Scientist: The surface this nanobody covers is mostly helical, with leucines and a methionine flanked by charged side chains. It belongs to an Hpt domain-containing protein from an unclassified Edaphobacter.

The target is: MTNYSMTPISQPDPEIFALLEDLWKRHLPVTRERLDLLQQAVQMAVAGSLDETKRDEAQTVAHKLAGNLGMFGYREAGEIAGEIEHHFKTLVPSAANELSTYMQRLLASLDGHI

The starting nanobody is: QVQLVETGGGSVQAGDSLTLSCAASERIDRAEFMGWYRQVPGKEREPVAALDVDDGKINYADSVEGRFTISRDNAKNTMYLRMSSLKPEDTAVYYCAALRVYSPRNIDTYWGQGTQVTVSS

Modelled complex:
């Protein structure tokens, strides 16, 4: 008897990764909302219209994204979100273009997953 | 603002047991997920043990199944990772983590600072 009907066994730990993927998908709408908020804050920073309240909110959202993305295995995205948090914390007008670059990289790192 | 603090890391010999603790600064109500991750330097952080709080299911990475046990003491707001039959390959920084959902738009992720476990042959 052959094993033709066996499903390929993943080298990763399929039950733990399936749990994490389910949680990722379950909370994907929140992740999208956070990314949208962050992108809007970056656009306001580039335009010179980001006030302190919105800067603080964006910093907080970036912090939450960094932790959340890292939990679900998006290591690069989580690290980029951490850099965005740092730039909002110490934001000066000359750093707004760096924020835009990091935001583009964050979205690219999640392409196909959101 | 929940804070998670890991303790119990250290250096041990292969075959030894060690128990890690993850103390939360307040009760973690509305948690959906609690778990342990580890990171070997130069490698990606990987999940080790996970508890789906909603249905009580516990999952372990294949590399630790049968050797590691996740548990918790709700009265102390503490989660544990009991590690037995330790191998040099288990050498890593261990992190605890939790996902807490207050509402559809208020979801928080918490990480501890990490605790080093070193297993010598």
């Amino acid at each position: 008897m052959t094993n033709y009907s066996m499903t390929p066994i993943s080298q990763p730990d399929p039950e733990i990764f399936a749990l994490l993927e389910d949680l990722w998908k379950r909370h994907l709408p929140v992740t999208r909302e956070r990314l949208d908020l962050l992108q809007q804050a970056v656009q306001m920073a580039v335009a010179g219209s980001l006030d302190e309240t919105k800067r603080d909110e964006a910093q907080t959202v970036a912090h939450k994204l960094a932790g959340n993305l890292g939990m679900f295995g998006y290591r690069e995205a989580g690290e980029i979100a951490g850099e965005i948090e740092h730039h909002f914390k110490t934001l000066v007008p000359s750093a707004a273009n760096e924020l835009s670059t990091y935001m583009q990289r964050l979205l690219a790192s999640l392409d196909g997953h959101i | 603002q929940v804070q998670l603090v890991e303790t119990g890391g250290g250096s041990v010999q292969a075959g030894d047991s060690l128990t890690l603790s993850c103390a939360a600064s307040e009760r973690i109500d509305r948690a959906e997920f609690m778990g342990w991750y580890r990171q070997v330097p130069g490698k990606e952080r990987e999940p080790v043990a996970a508890l789906d709080v909603d249905d009580g299911k516990i999952n372990y990475a294949d590399s630790v199944e049968g050797r590691f046990t996740i548990s918790r003491d709700n009265a102390k707001n503490t989660m544990y990772l009991r590690m037995s039959s330790l191998k040099p390959e288990d050498t890593a920084v261990y992190y605890c983590a939790a996902l807490r959902v207050y509402s559809p738009r208020n979801i928080d992720t918490y990480w501890g600072q990490g605790t080093q476990v070193t297993v010598s042959s």

Numbering runs sequentially along each chain, not by an antibody scheme. How should I read the comparisons?

Colleague: The structures and effects are all model predictions, untested by experiment. Each mutant is compared with the parent, the best design so far.

Scientist: What does F33->Y do in the binder's CDR1?

Colleague: It is predicted to bind more tightly, and becomes the parent. Both rings rest against the target's L19, L20, L23 and M71, so the contacts don't explain why the added hydroxyl helps.

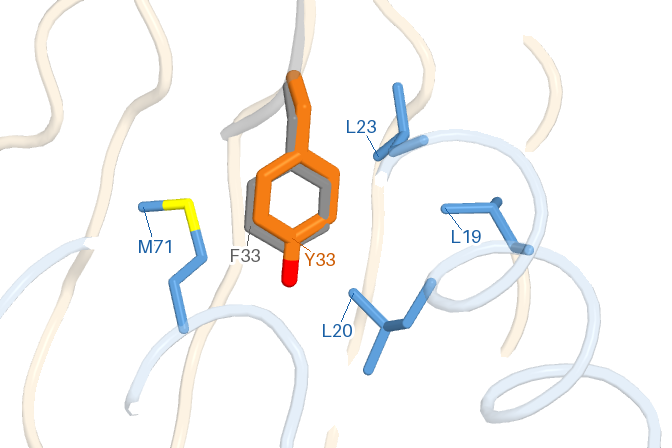
F33->Y, with the old side chain gray, the new one orange, and target residues L19, L20, L23 and M71 blue. These views use one predicted model apiece and draw its polar contacts as dashes; the text goes by what most predictions agree on, which may be fewer bonds.

Scientist: And L99->R, in CDR3?

Colleague: Predicted binding is far weaker, so leucine stays. It lies against the target's M71, whereas the arginine mutant cannot be placed reliably. A long, charged side chain probably fits poorly beside that nonpolar residue.

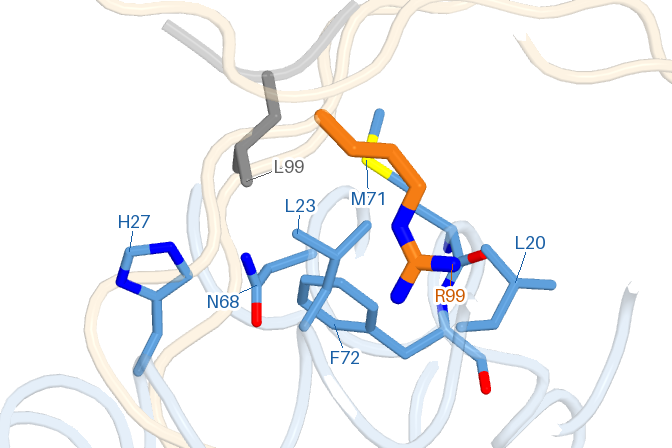
L99->R laid onto the parent's pose, with target residues including H27, M71 and F72.

Scientist: What about P104->K in the same loop?

Colleague: Predicted binding is about the same, and the change isn't kept. Proline and lysine both merely graze the target's V30, suggesting a peripheral position. Elsewhere, the binder's A50 loses contact with target L19, at no evident cost.

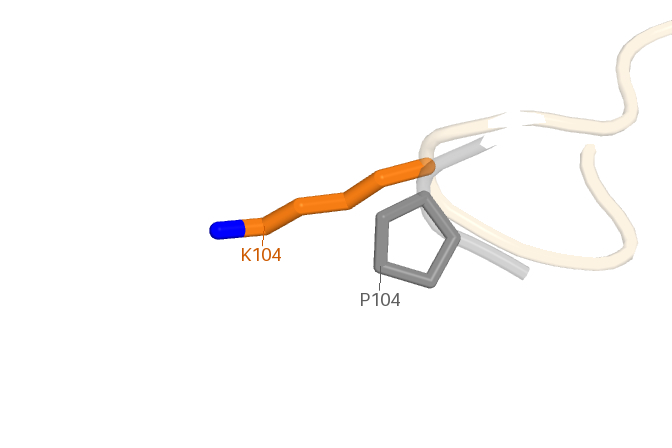
P104->K, with no target residue near enough to be drawn.

Scientist: How does E32->N fare in CDR1?

Colleague: It is expected to hurt badly and is dropped. Glutamate touches the target's L23, forms a salt bridge with R26 and hydrogen-bonds to H27. With asparagine, the binding arrangement is uncertain. Being shorter and neutral, it presumably cannot replace that charge pair.

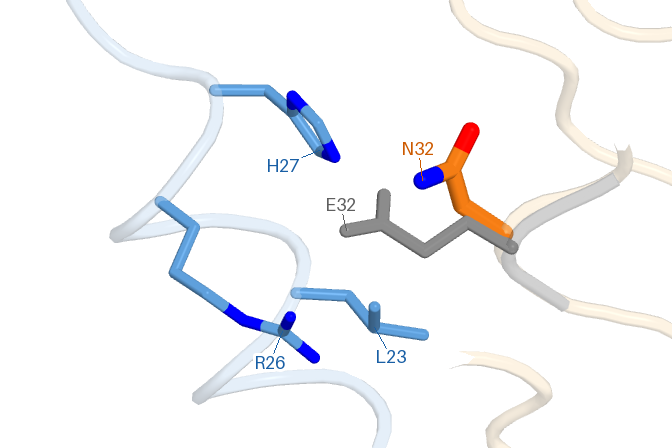
E32->N beside target residues L23, R26 and H27.

Scientist: What happens with T109->Q in CDR3?

Colleague: That mutant is predicted to bind much more weakly, so the parent stands. Threonine nestles against the target's N68 and M71 and hydrogen-bonds to the N68 backbone. Glutamine yields no dependable complex; though polar too, it may be too long for this close approach.

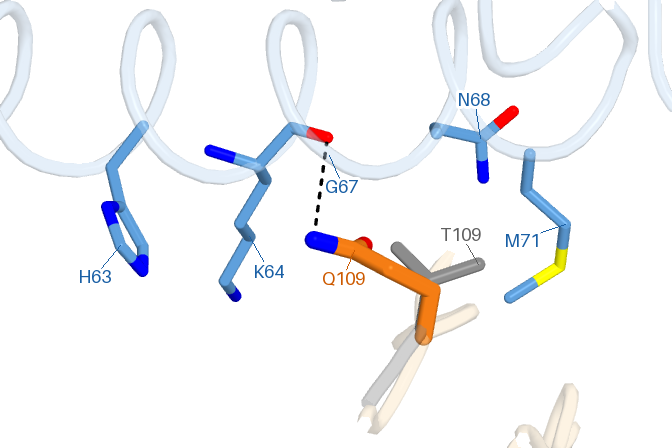
T109->Q with target residues H63, K64, G67, N68 and M71.

Scientist: And the binder's L99->Y?

Colleague: Predicted binding falls steeply, and leucine is retained. The model can't settle on a placement for this mutant. Tyrosine's broad, rigid ring may not fit where leucine meets target M71, which suggests charge isn't the only hazard here.

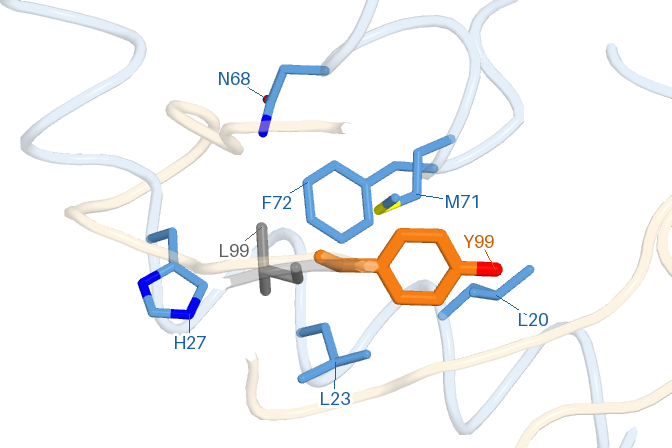
L99->Y overlaid on the parent's pose, with target residues including L23, H27 and M71.

Scientist: What does Y33->V do in CDR1?

Colleague: It is expected to hurt greatly, so tyrosine stays. The ring spans the target's L19, L20, L23 and M71, while the valine mutant has no trustworthy pose. Valine is nonpolar but probably too small to cover that patch.

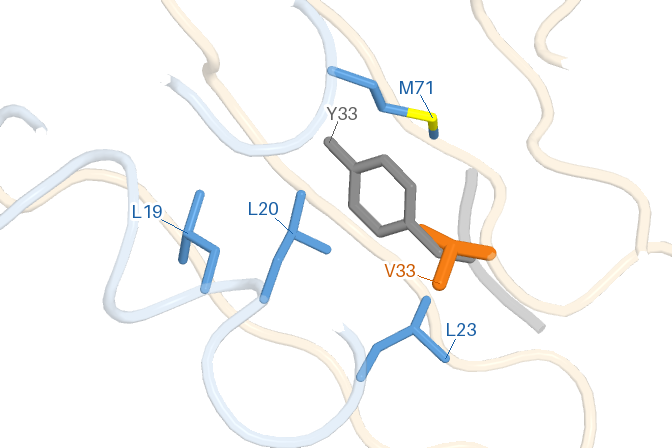
Y33->V facing target residues L19, L20, L23 and M71.

Scientist: How about T109->I in CDR3?

Colleague: Much weaker binding is predicted, and it is set aside. How this mutant would sit is unclear. Isoleucine branches like threonine but is larger and has no hydroxyl, so it plausibly forfeits the hydrogen bond to the target's N68 backbone.

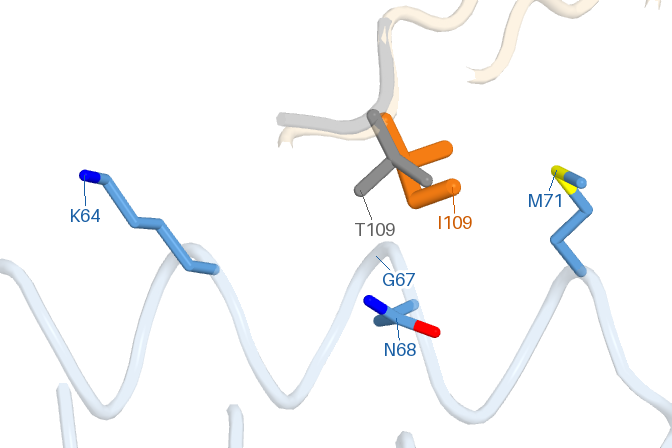
T109->I near target residues K64, G67, N68 and M71.

Scientist: And E32->K in CDR1?

Colleague: This one is predicted to bind far more weakly, so glutamate remains. No reliable pose emerges, but lysine would put a positive charge where glutamate pairs with the target's R26, likely turning attraction into repulsion.

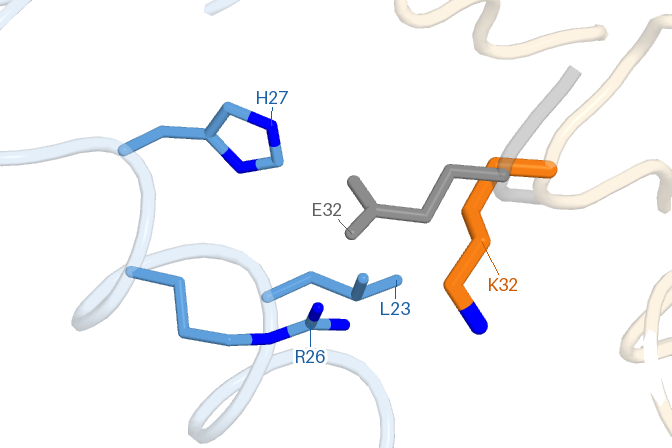
E32->K with target residues L23, R26 and H27.

Scientist: Next door, what about Y33->D?

Colleague: Predicted binding is much weaker, and the parent is unchanged. The mutant's position on the target is unresolved. Aspartate removes the ring and offers a charge to the target's leucines and M71, which probably cannot compensate for stripping water from it.

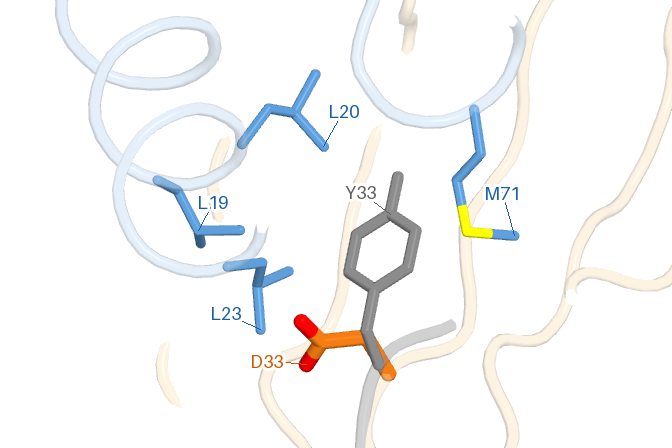
Y33->D laid onto the parent's pose, beside target residues L19, L20, L23 and M71.

Scientist: What comes of L99->V in CDR3?

Colleague: It is expected to hurt severely and isn't kept. Valine preserves the nonpolar character, yet gives no convincing complex. One carbon shorter than leucine, it may fail to reach the target's M71.

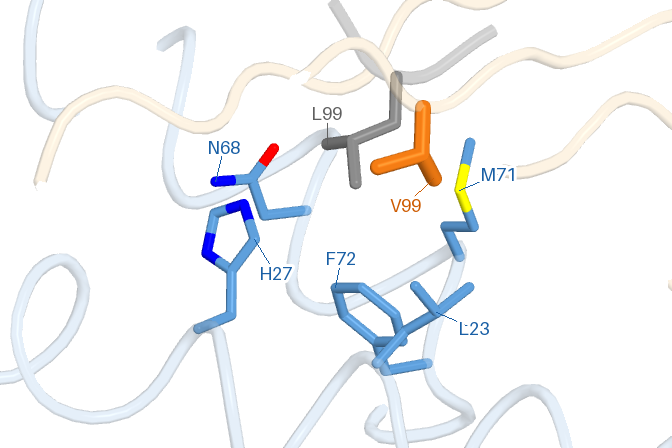
L99->V among target residues L23, H27, N68, M71 and F72.

Scientist: And the binder's T109->L?

Colleague: Predicted binding drops sharply, so threonine stays. The model leaves this mutant's contacts undetermined. Like glutamine and isoleucine, leucine adds bulk and removes the hydroxyl, and either could spoil the fit at the target's N68.

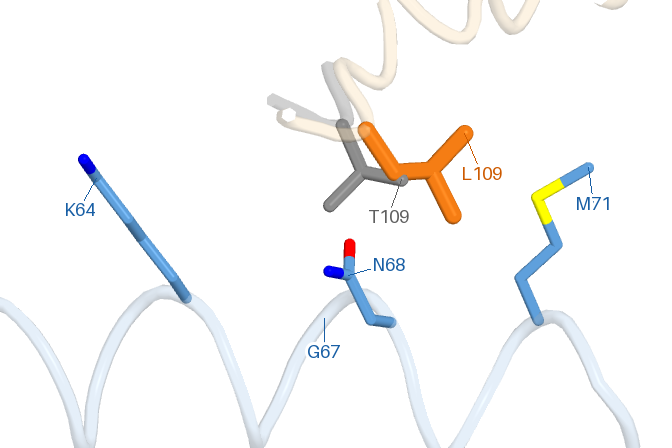
T109->L beside target residues K64, G67, N68 and M71.

Scientist: What does D52->L do in CDR2?

Colleague: It is expected to help, and this mutant becomes the parent. Aspartate only brushes the target's L19, whereas leucine sits against both L19 and L23. Trading a charge for a nonpolar side chain probably suits that greasy surface. The binder's L99 also gains contact with target H27.

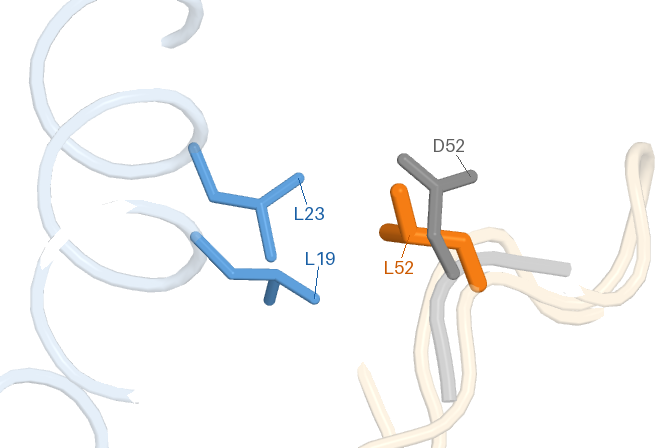
D52->L with target residues L19 and L23.

Scientist: And L52->I at that position?

Colleague: Predicted binding is essentially unchanged, so leucine carries forward. Isoleucine covers the same target residues, L19 and L23, suggesting either shape serves. The binder's N59 loses its hydrogen bond to target E15 without an apparent penalty.

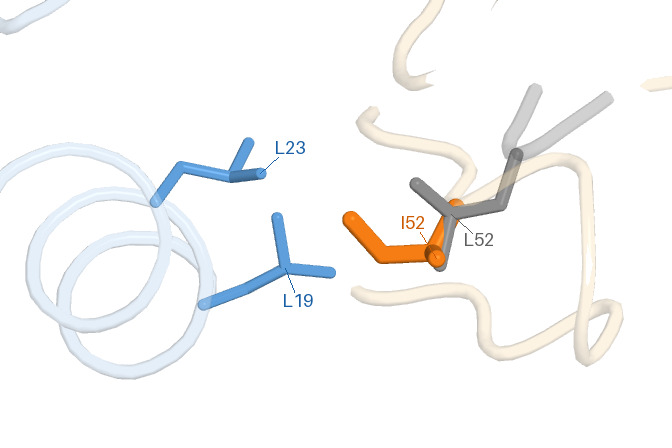
L52->I beside target residues L19 and L23.

Scientist: How does L99->F fare in CDR3?

Colleague: It is predicted to bind far more weakly and is dropped. In this parent, leucine touches the target's H27, M71 and F72; phenylalanine exchanges F72 for L23. The binder's T109 gains contact with target G67 but loses its hydrogen bond to the N68 backbone. Binder D62 also parts from target D13, and binder D108 loses a salt bridge with target R34. The ring may be nudging the wider interface out of place.

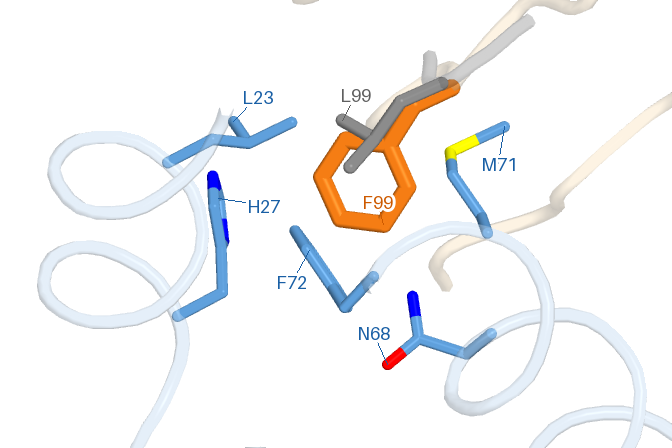
L99->F among target residues L23, H27, N68, M71 and F72.

Scientist: What about N59->S in CDR2?

Colleague: It is expected to make little difference, and isn't adopted. Asparagine hydrogen-bonds to the target's E15 and lies along E15, I16 and L19, while serine keeps only I16. The salt bridge from binder D108 to target R34 also goes, so these contacts seem to contribute little.

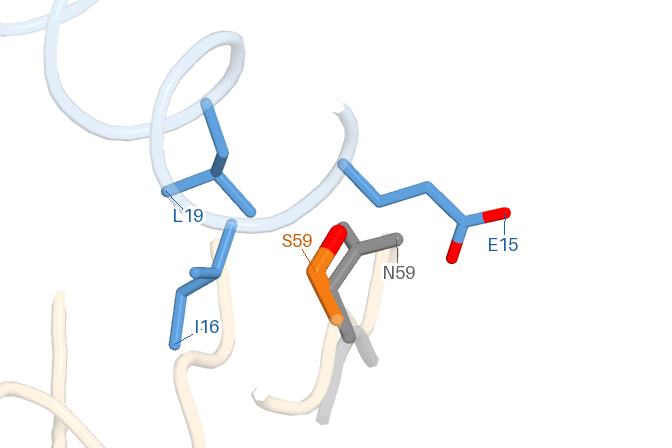
N59->S with target residues E15, I16 and L19.

Scientist: And N59->R?

Colleague: Predicted binding is stronger, making this the parent. Arginine keeps the contacts with the target's E15, I16 and L19, and replaces the hydrogen bond to E15 with a salt bridge. That charge pairing likely supplies what neither asparagine nor serine can.

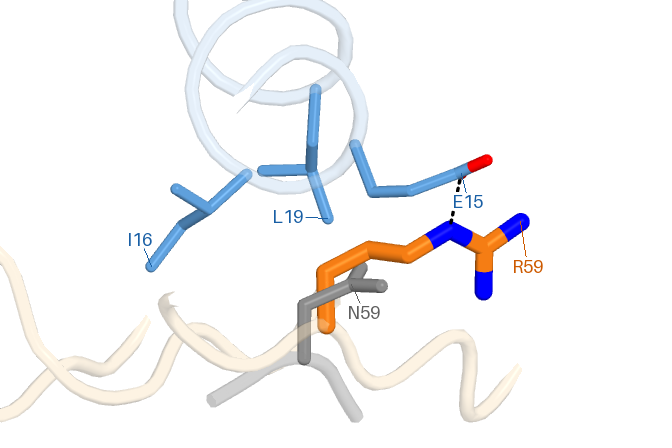
N59->R beside target residues E15, I16 and L19.

Scientist: What does I107->P do in CDR3?

Colleague: Predicted binding holds roughly level, so isoleucine stays. Both residues touch the target's H27 and V30 and hydrogen-bond to R34 through their own backbone, which may explain the tolerance. The binder's L99 loses contact with target H27 and F72, apparently harmlessly.

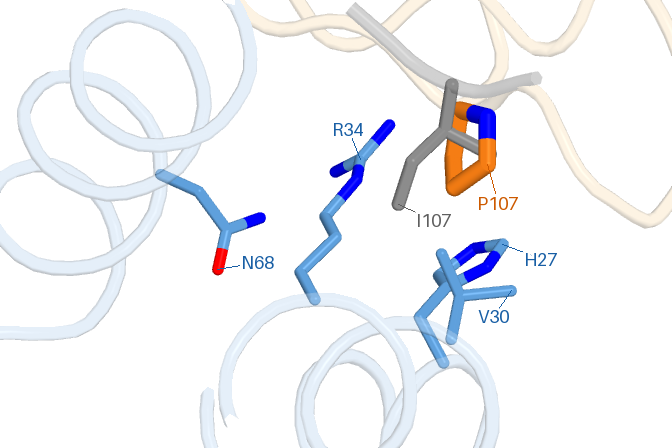
I107->P with target residues H27, V30, R34 and N68.

Scientist: Which design comes out best overall?

Colleague: The one carrying F33->Y, D52->L and N59->R. It is predicted to bind much more tightly than the starting nanobody, with a confidently modelled interface.

Its sequence is: QVQLVETGGGSVQAGDSLTLSCAASERIDRAEYMGWYRQVPGKEREPVAALLVDDGKIRYADSVEGRFTISRDNAKNTMYLRMSSLKPEDTAVYYCAALRVYSPRNIDTYWGQGTQVTVSS

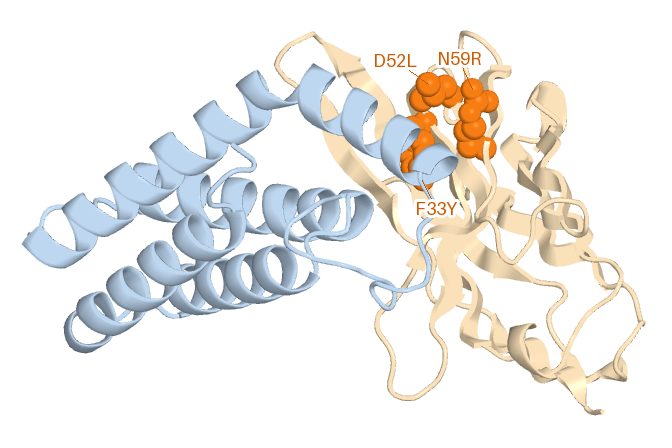
The whole final complex, with the target pale blue, the binder pale orange and the side chains that differ from the start as orange spheres.

Scientist: So what does this target want from a binder?

Colleague: The predictions favor nonpolar cover for the target's L19, L20, L23 and M71. On the binder, that means an aromatic ring at 33, preferably tyrosine, leucine or isoleucine at 52, and leucine at 99. Around that patch, they favor complementary charges, with binder E32 facing target R26 and binder R59 facing target E15, plus a small, polar threonine at 109 against the target's N68 backbone. The binder's framework residues Y37, P47 and W111 also make modelled contacts, though no mutant probes them.

Binder positions 104 and 107 each tolerate the one change tried, without gain. The predictions argue against a small or charged residue at 33, removing or reversing the charge at 32, adding bulk at 109, and replacing leucine at 99 with something shorter, aromatic or charged.